Substitutions in a nanobody against a DP-EP family protein

The target, a DP-EP family protein from Gammaproteobacteria, or possibly one domain of it: MNATNLNQGPVIEVMITLDTNQEPKVTYLQEGEVCTGNVVVTCGEDITYRLVNSAGYAFMGAGFLTPYDNIIDSVQVSADGQELILVDEDNVQGTTKFQLIFTNTTNSLLLLSPDPQVINKDIKPPKY

The starting nanobody: QVQLQESGGGLVQAGGSLRLSCAASGNTISTYSMGWYRQAPGKEREFVAGISWNGRIDYADSVKGRFTISRDNAKNTVYLQMNSLKPEDTAVYYCAVSKYYSVRLDRYVDYWGQGTQVTVSS

Co-folded model of the target and the binder:
């Protein structure tokens, strides 16, 4: 088992709580601090989302507006639904938009996250 | 903590068949993705076949149509039926187990077996 992944990029914690209207609210944290959930990465870095203090929710996946732009190559979801990884295997630069998809484990309704963005930066210059 | 025990390797003539088994023991293994990698001398370890924790099956292109992966959840055992074997299939075969959806990327394999030798003679 590899405790440190050379492809490892940002780790974002995701907390789902109820607001004053009893509606789910998604909060992102990085290194203990609230953040927007948007990430900037270099090419080849994976992005890890980890559910914390979110009883009753699990990751189902991620939905992409432009899934074939090659900026994110695949999605890994852990068997317990508590981790989701956006996998980056190539040198494609750009910005892609996606939403995390959660399932409520009690009633199976799906919850969509706010629109996090991913920016891959190629360590090699783009070719024209 | 997961222990993996491969079996079923050996020497076989080209065109023959072998069935590999990998029994997993230890905590919390019944919901994991399982699969097989192989490493020939002088080559990188490569993905062969996987079955995800939700039952989806995936094969490397080089083995599609010849190899079949299956799983017996009651025994925590994954199998690789290898038919129409070629000398190019000669390798040490490794069982791979992951909590993540796919074992196709080796950086997401959590546990490796010790390997079993498969040798295909011409």
């Amino acid at each position: 088992m590899n405790a440190t992944n050379l492809n490892q990029g940002p780790v974002i914690e995701v907390m789902i709580t109820l607001d004053t209207n009893q509606e789910p609210k998604v909060t992102y944290l990085q290194e203990g601090e609230v953040c927007t959930g948007n990430v900037v990465v270099t090419c080849g870095e994976d992005i890890t989302y980890r559910l914390v203090n979110s009883a009753g929710y699990a990751f189902m996946g991620a939905g992409f507006l432009t899934p074939y732009d090659n900026i994110i190559d695949s999605v890994q979801v852990s068997a317990d639904g508590q981790e989701l990884i956006l996998v980056d295997e190539d040198n494609v630069q750009g910005t892609t938009k996606f939403q995390l998809i959660f399932t409520n484990t009690t009633n199976s309704l799906l919850l969509l996250s706010p629109d996090p963005q991913v920016i891959n930066k190629d360590i090699k210059p783009p070719k024209y | 903590q997961v222990q993996l025990q491969e079996s079923g390797g050996g020497l076989v003539q080209a065109g023959g068949s072998l069935r590999l088994s990998c029994a997993a023991s230890g905590n919390t293994i019944s919901t994991y993705s399982m699969g097989w990698y192989r490493q020939a001398p002088g080559k990188e370890r490569e993905f062969v076949a996987g079955i995800s924790w939700n039952g989806r099956i995936d094969y490397a292109d080089s083995v599609k149509g010849r190899f079949t992966i299956s799983r017996d959840n009651a025994k925590n055992t994954v199998y690789l039926q290898m038919n129409s074997l070629k000398p190019e299939d000669t390798a040490v075969y490794y069982c791979a187990v992951s909590k993540y959806y796919s074992v196709r990327l080796d950086r997401y394999v959590d546990y490796w077996g010790q390997g079993t030798q498969v040798t295909v003679s011409s």

The site comprises the target's strand residues Ser74 to Val77, Glu83, Ile85 and Val87, and its loop residues Leu6, Asp46, Ser78, Ala79, Asp88 and Glu89. The nanobody meets it mainly through the CDR3 loop, with help from CDR2. Numbering is sequential along each chain, without an antibody scheme. Every structure and outcome here is computed rather than measured.

Each trial alters the parent, meaning the best design so far. Substitutions are always in the binder, and a variant is carried forward only where stated.

Trial 1. Tyrosine 100 to asparagine and tyrosine 101 to leucine, both in CDR3, give a variant predicted to bind far worse than the parent. Binder Tyr100 normally lies against target Gln76, Ser78 and Ile85 and hydrogen-bonds to Glu83, while binder Tyr101 pairs its backbone with target Val77. The variant finds no reliable pose. Losing the ring at 100 is a plausible cause, but the substitutions are not separated.

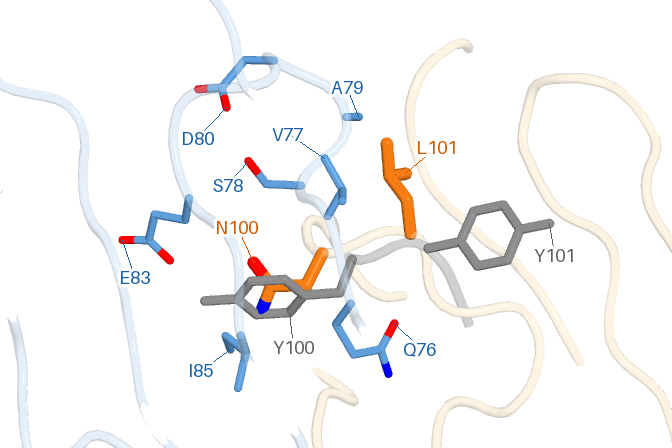
Tyrosine 100 to asparagine and tyrosine 101 to leucine, laid onto the parent's pose near target Gln76, Val77 and Ile85, with old side chains gray, new ones orange and target residues blue. Throughout, dashed lines are the polar contacts of just the one model drawn; only those that persist from model to model count as bonds in the text.

Trial 2. With aspartate 110 to glutamine, the binder roughly keeps its predicted affinity. Neither side chain at this CDR3 position makes lasting contact with the target, which probably explains why removing the charge matters little.

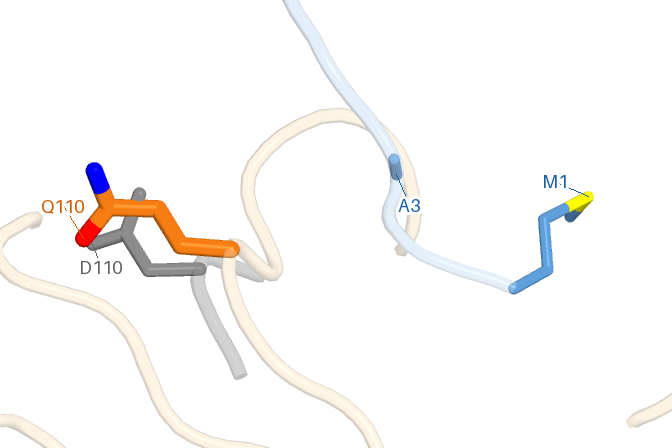
Aspartate 110 to glutamine, with target Met1 and Ala3.

Trial 3. Tyrosine 100 to phenylalanine, together with leucine 105 to tyrosine in CDR3, helps predicted binding, and the variant becomes the parent. Binder Phe100 gives up the hydrogen bond to target Glu83 but rests against Gln76, Val77, Ser78, Glu83 and Ile85. Where binder Leu105 touched only target Glu89, Tyr105 also covers Gln76 and Val87 and hydrogen-bonds to Ser74. Broader packing may explain the gain, though neither substitution can be credited alone.

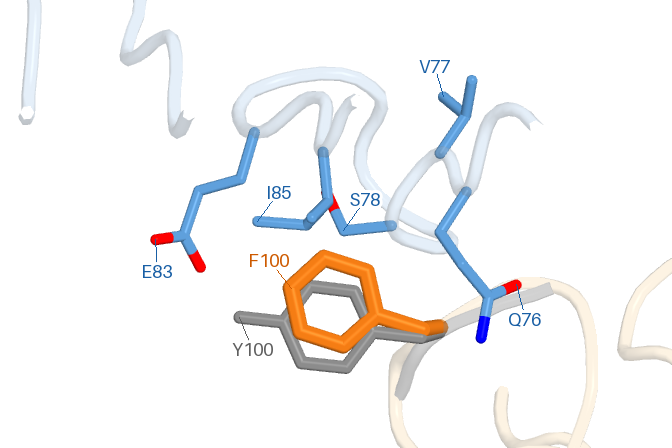
Tyrosine 100 to phenylalanine, with target Gln76, Val77, Ser78, Glu83 and Ile85.

Trial 4. With tyrosine 101 to methionine and tyrosine 108 to arginine, modelled recognition of the target is much poorer. In the parent, Tyr108 of CDR3 hydrogen-bonds to target Asn5 and Asp46 and leans on Ile85. Arginine might seem a good partner for aspartate, but it lacks the ring, and this double variant cannot be placed with confidence. Either substitution could be responsible.

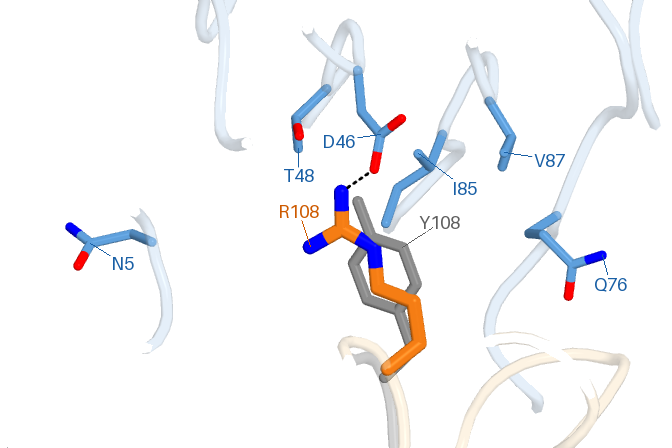
Tyrosine 108 to arginine, with target Asn5, Asp46 and Ile85.

Trial 5. The lysine 99 to arginine variant is predicted to bind about as well as the parent. This CDR3 residue keeps both its backbone hydrogen bond to target Ala79 and its salt bridge to Glu83, suggesting that either long, positive side chain serves.

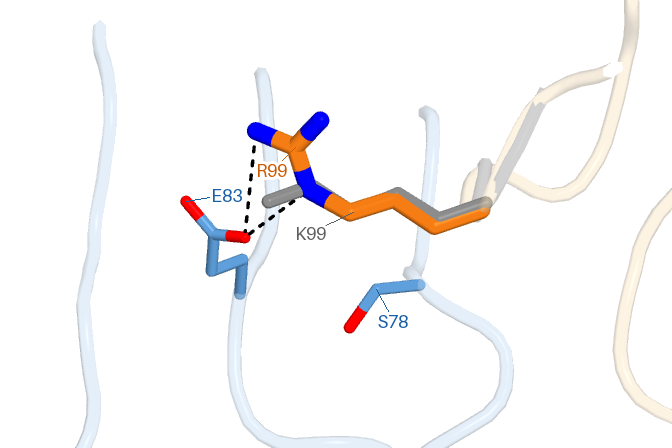
Lysine 99 to arginine, with target Ser78 and Glu83.

Trial 6. With phenylalanine 100 to tyrosine and serine 102 to aspartate, the binder loses much of its computed affinity. The parent's Phe100 packing and the bond from its Ser102 backbone to target Gln76 give way to an uncertain pose. Since the starting design accommodates Tyr100, suspicion falls on placing aspartate near an acidic surface, but that substitution is not tested alone.

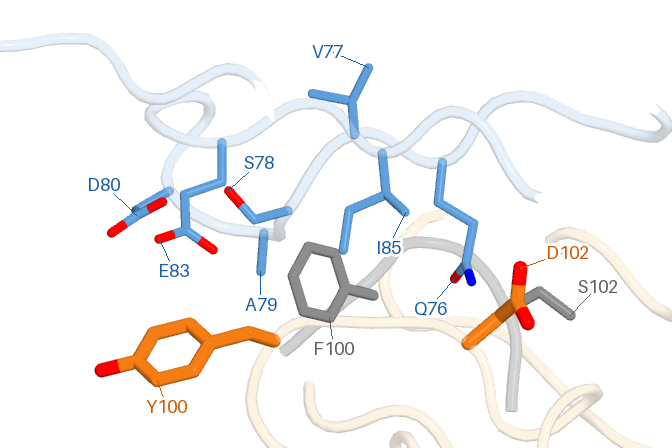
Phenylalanine 100 to tyrosine and serine 102 to aspartate, with target Gln76, Glu83 and Ile85.

Trial 7. Lysine 99 to proline with tyrosine 108 to phenylalanine badly hurts predicted binding. No dependable pose emerges. Proline cannot form a salt bridge with target Glu83 and constrains the loop, while phenylalanine lacks the hydroxyl for bonding to target Asn5 and Asp46. Either loss could matter.

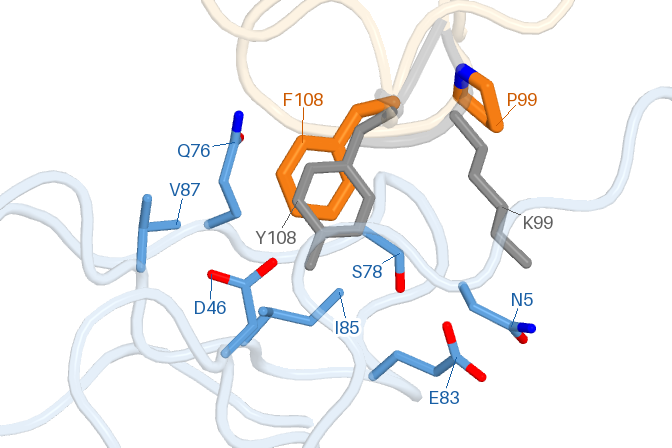
Lysine 99 to proline and tyrosine 108 to phenylalanine, with target Asn5, Asp46 and Glu83.

Trial 8. With tyrosine 101 to glutamate, predicted recognition is better, and this variant becomes the parent. Binder Tyr101 contributed only backbone pairing with target Val77. Glu101 keeps that, adds a backbone bond to target Gln76, and uses its side chain to touch Val77 and hydrogen-bond to that residue's backbone. The carboxylate probably suits an exposed backbone NH, even on an acidic target.

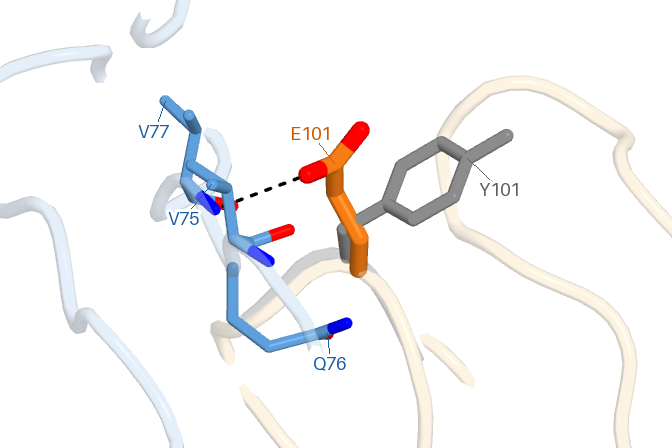
Tyrosine 101 to glutamate, with target Val75, Gln76 and Val77.

Trial 9. Threonine 31 to serine in CDR1 and tryptophan 53 to tyrosine in CDR2 give a variant predicted to bind better than the parent, which it replaces. Binder residue 31 only grazes target Ala79 in either form. Binder Tyr53 preserves the tryptophan's contact with target Ser78 and Ala79 and adds hydrogen bonds to the backbone of Val77 and Ser78. Binder Lys99 also settles against target Ser78. The contacts point toward position 53, without isolating it.

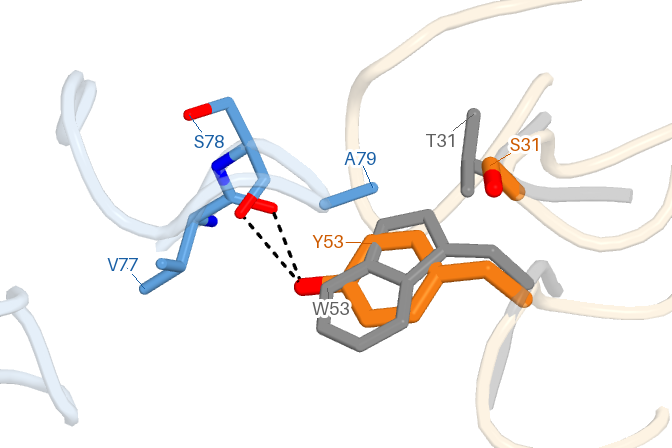
Threonine 31 to serine and tryptophan 53 to tyrosine, with target Val77, Ser78 and Ala79.

Trial 10. The tyrosine 105 to histidine variant loses a great deal of predicted affinity. Histidine hydrogen-bonds to target Glu89 but gives up the Ser74 bond and the packing across Ser74, Gln76, Val87 and Glu89. Binder Glu101 also loses its side-chain hold on target Val77, and binder Arg107 its salt bridge to target Glu89. Tyr105 thus appears to steady neighbouring parts of the loop.

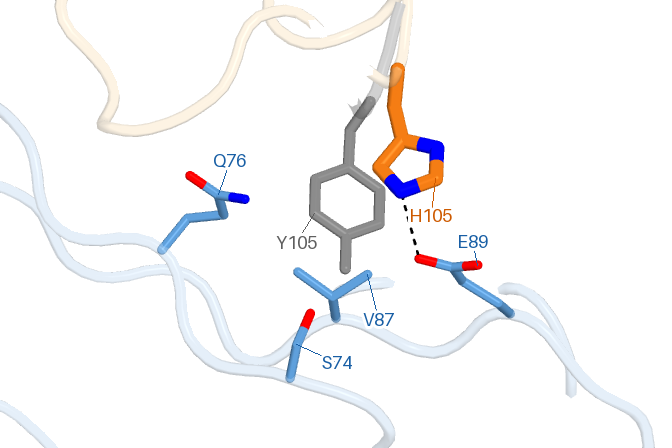
Tyrosine 105 to histidine, with target Ser74, Gln76, Val87 and Glu89.

Trial 11. Phenylalanine 100 to proline severely hurts modelled binding. The binder no longer has a well-defined placement. Proline probably cannot cover the patch between target Gln76 and Ile85, and it may distort the backbone beside binder Glu101.

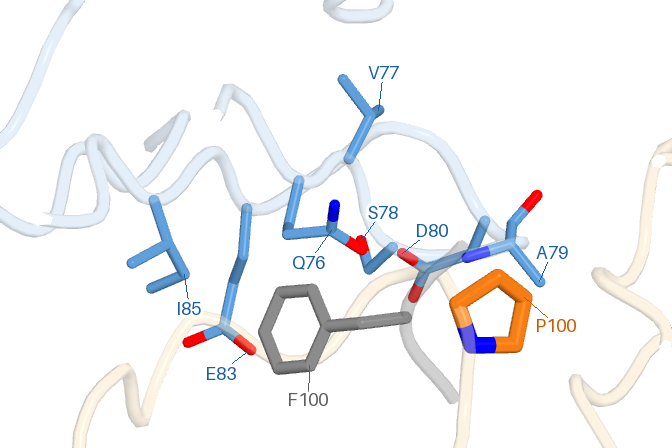
Phenylalanine 100 to proline, laid onto the parent's pose near target Gln76, Ser78 and Ile85.

Trial 12. With tyrosine 105 to phenylalanine, computed recognition is far poorer. Only the hydroxyl is removed, yet the pose becomes unreliable. This suggests that the bond to target Ser74 matters in this parent, though it cannot fully explain the result, since the starting design docks with leucine here.

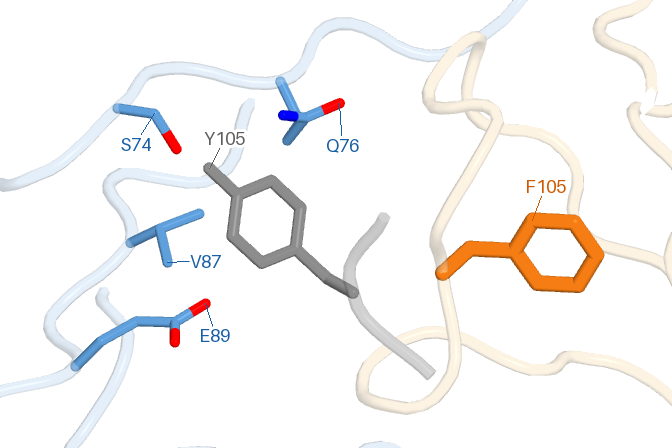
Tyrosine 105 to phenylalanine, with target Ser74, Gln76, Val87 and Glu89.

Trial 13. The tyrosine 105 to glycine variant is predicted to bind far worse than the parent. Glycine makes no persistent target contact. As with histidine, binder Glu101 loses its side-chain contacts with target Val77 and binder Arg107 parts from target Glu89, again suggesting that the tyrosine supports its neighbours.

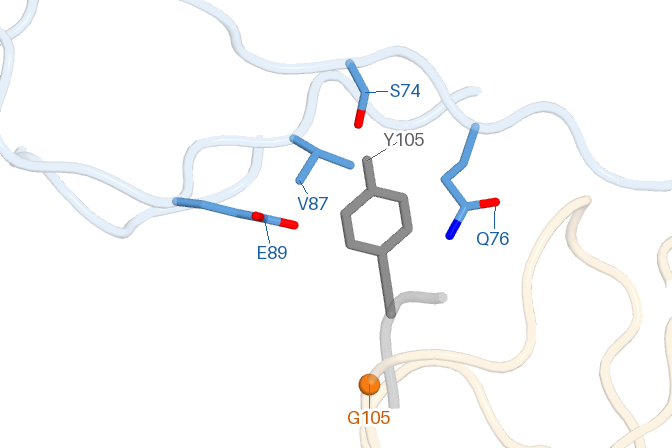
Tyrosine 105 to glycine, with target Ser74, Gln76, Val87 and Glu89.

Trial 14. With phenylalanine 100 to leucine and glutamate 101 to tyrosine, the binder loses predicted affinity. Binder Leu100 still touches target Gln76, Ser78 and Ile85 but no longer Val77 or Glu83, and binder Tyr101 retains only backbone pairing with target Val77. Undoing trial 8 could account for the decline, so leucine's share is unclear.

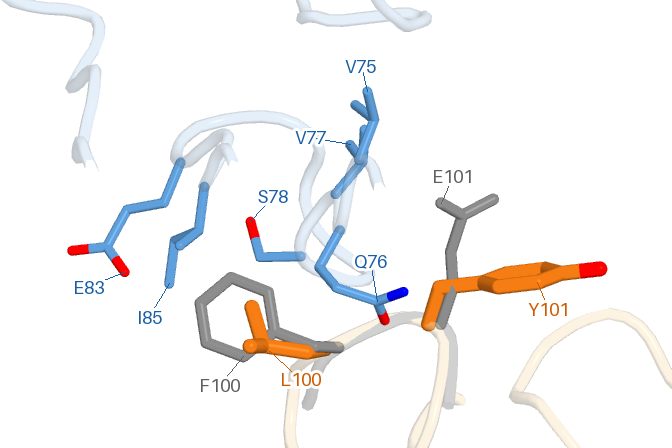
Phenylalanine 100 to leucine and glutamate 101 to tyrosine, with target Gln76, Val77, Glu83 and Ile85.

Trial 15. Tyrosine 53 to asparagine with tyrosine 105 to arginine greatly hurts predicted binding. The variant has no convincing pose. It lacks both the ring over target Ser78 and Ala79 and the ring over Gln76 and Val87. A positive charge near target Glu89 apparently does not make up for the combined loss.

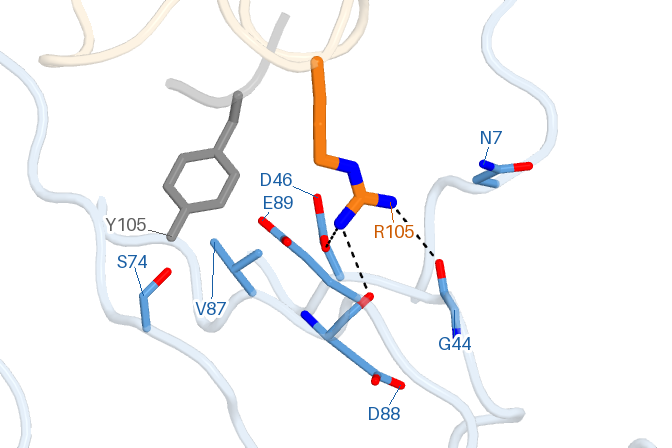
Tyrosine 105 to arginine, with target Ser74, Val87 and Glu89.

Trial 16. With glutamate 101 to tyrosine and arginine 107 to histidine, modelled recognition is much poorer. The parent's Arg107, in CDR3, forms salt bridges with target Asp46 and Glu89, which a shorter, mostly neutral histidine is unlikely to sustain. The placement becomes uncertain. Other designs with Tyr101 do dock, which implicates position 107 without proving it.

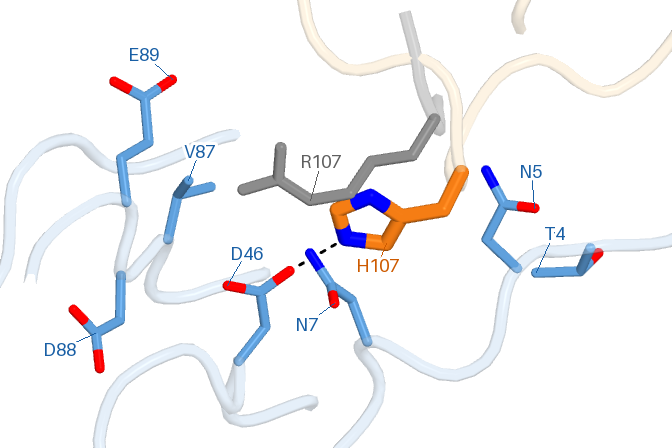
Arginine 107 to histidine, with target Asp46 and Glu89.

Trial 17. Lysine 99 to serine with tyrosine 105 to glutamine gives a variant predicted to bind far worse than the parent. Binder Ser99 keeps the backbone bond to target Ala79 but loses the Glu83 salt bridge and Ser78 contact. Binder Gln105 hydrogen-bonds to target Ser74 and Gln76 but retains packing only with Val87, and binder Glu101 loses its side-chain contacts with target Val77. A bond to target Ser74 is thus not enough to rescue this pair.

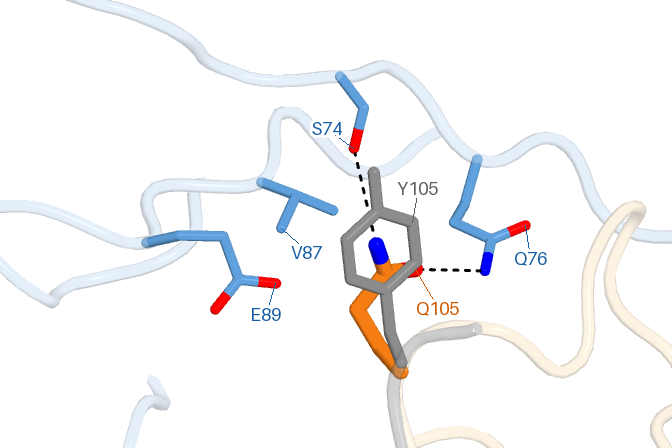
Tyrosine 105 to glutamine, with target Ser74, Gln76, Val87 and Glu89.

The best design comes from trial 9 and carries Ser31, Tyr53, Phe100, Glu101 and Tyr105. It is predicted to bind far better than the starting nanobody, with moderate confidence in its interface.

Its sequence: QVQLQESGGGLVQAGGSLRLSCAASGNTISSYSMGWYRQAPGKEREFVAGISYNGRIDYADSVKGRFTISRDNAKNTVYLQMNSLKPEDTAVYYCAVSKFESVRYDRYVDYWGQGTQVTVSS

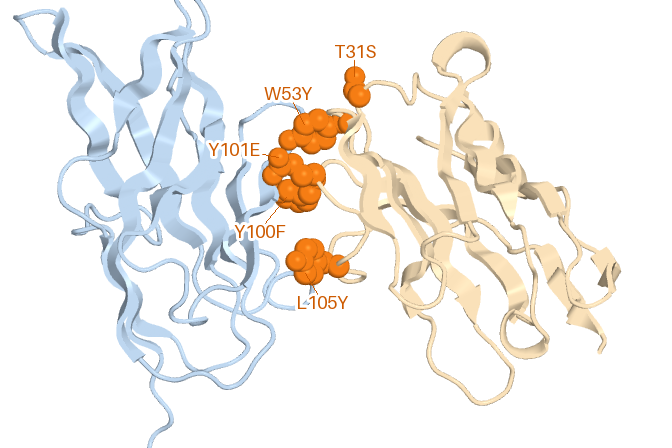
The final complex, with the target pale blue, the binder pale orange and side chains that differ from the start as orange spheres.

The predictions favor a CDR3 that pairs its backbone with target Val77 and Ala79 and covers the neighbouring strands with aromatic rings. Phenylalanine at binder position 100 lies across target Gln76 and Ile85. Tyrosine at 105 combines packing over target Val87 with a bond to Ser74, and no single replacement tried preserves predicted binding. Glutamate at 101 and, less certainly, tyrosine at 53 supply side-chain bonds to the target's backbone.

Around this core, the models favor lysine or arginine at binder position 99 for target Glu83. They also support keeping Ser102 by target Gln76, Arg107 by Asp46 and Glu89, and Tyr108 by Asp46 and Ile85, although these are changed only in pairs. Binder position 110 tolerates losing its charge. The predictions argue against proline at 100 and against giving up either the ring or the hydroxyl at 105, and more tentatively against aspartate at 102 or removing the positive charges that face the target's acidic residues.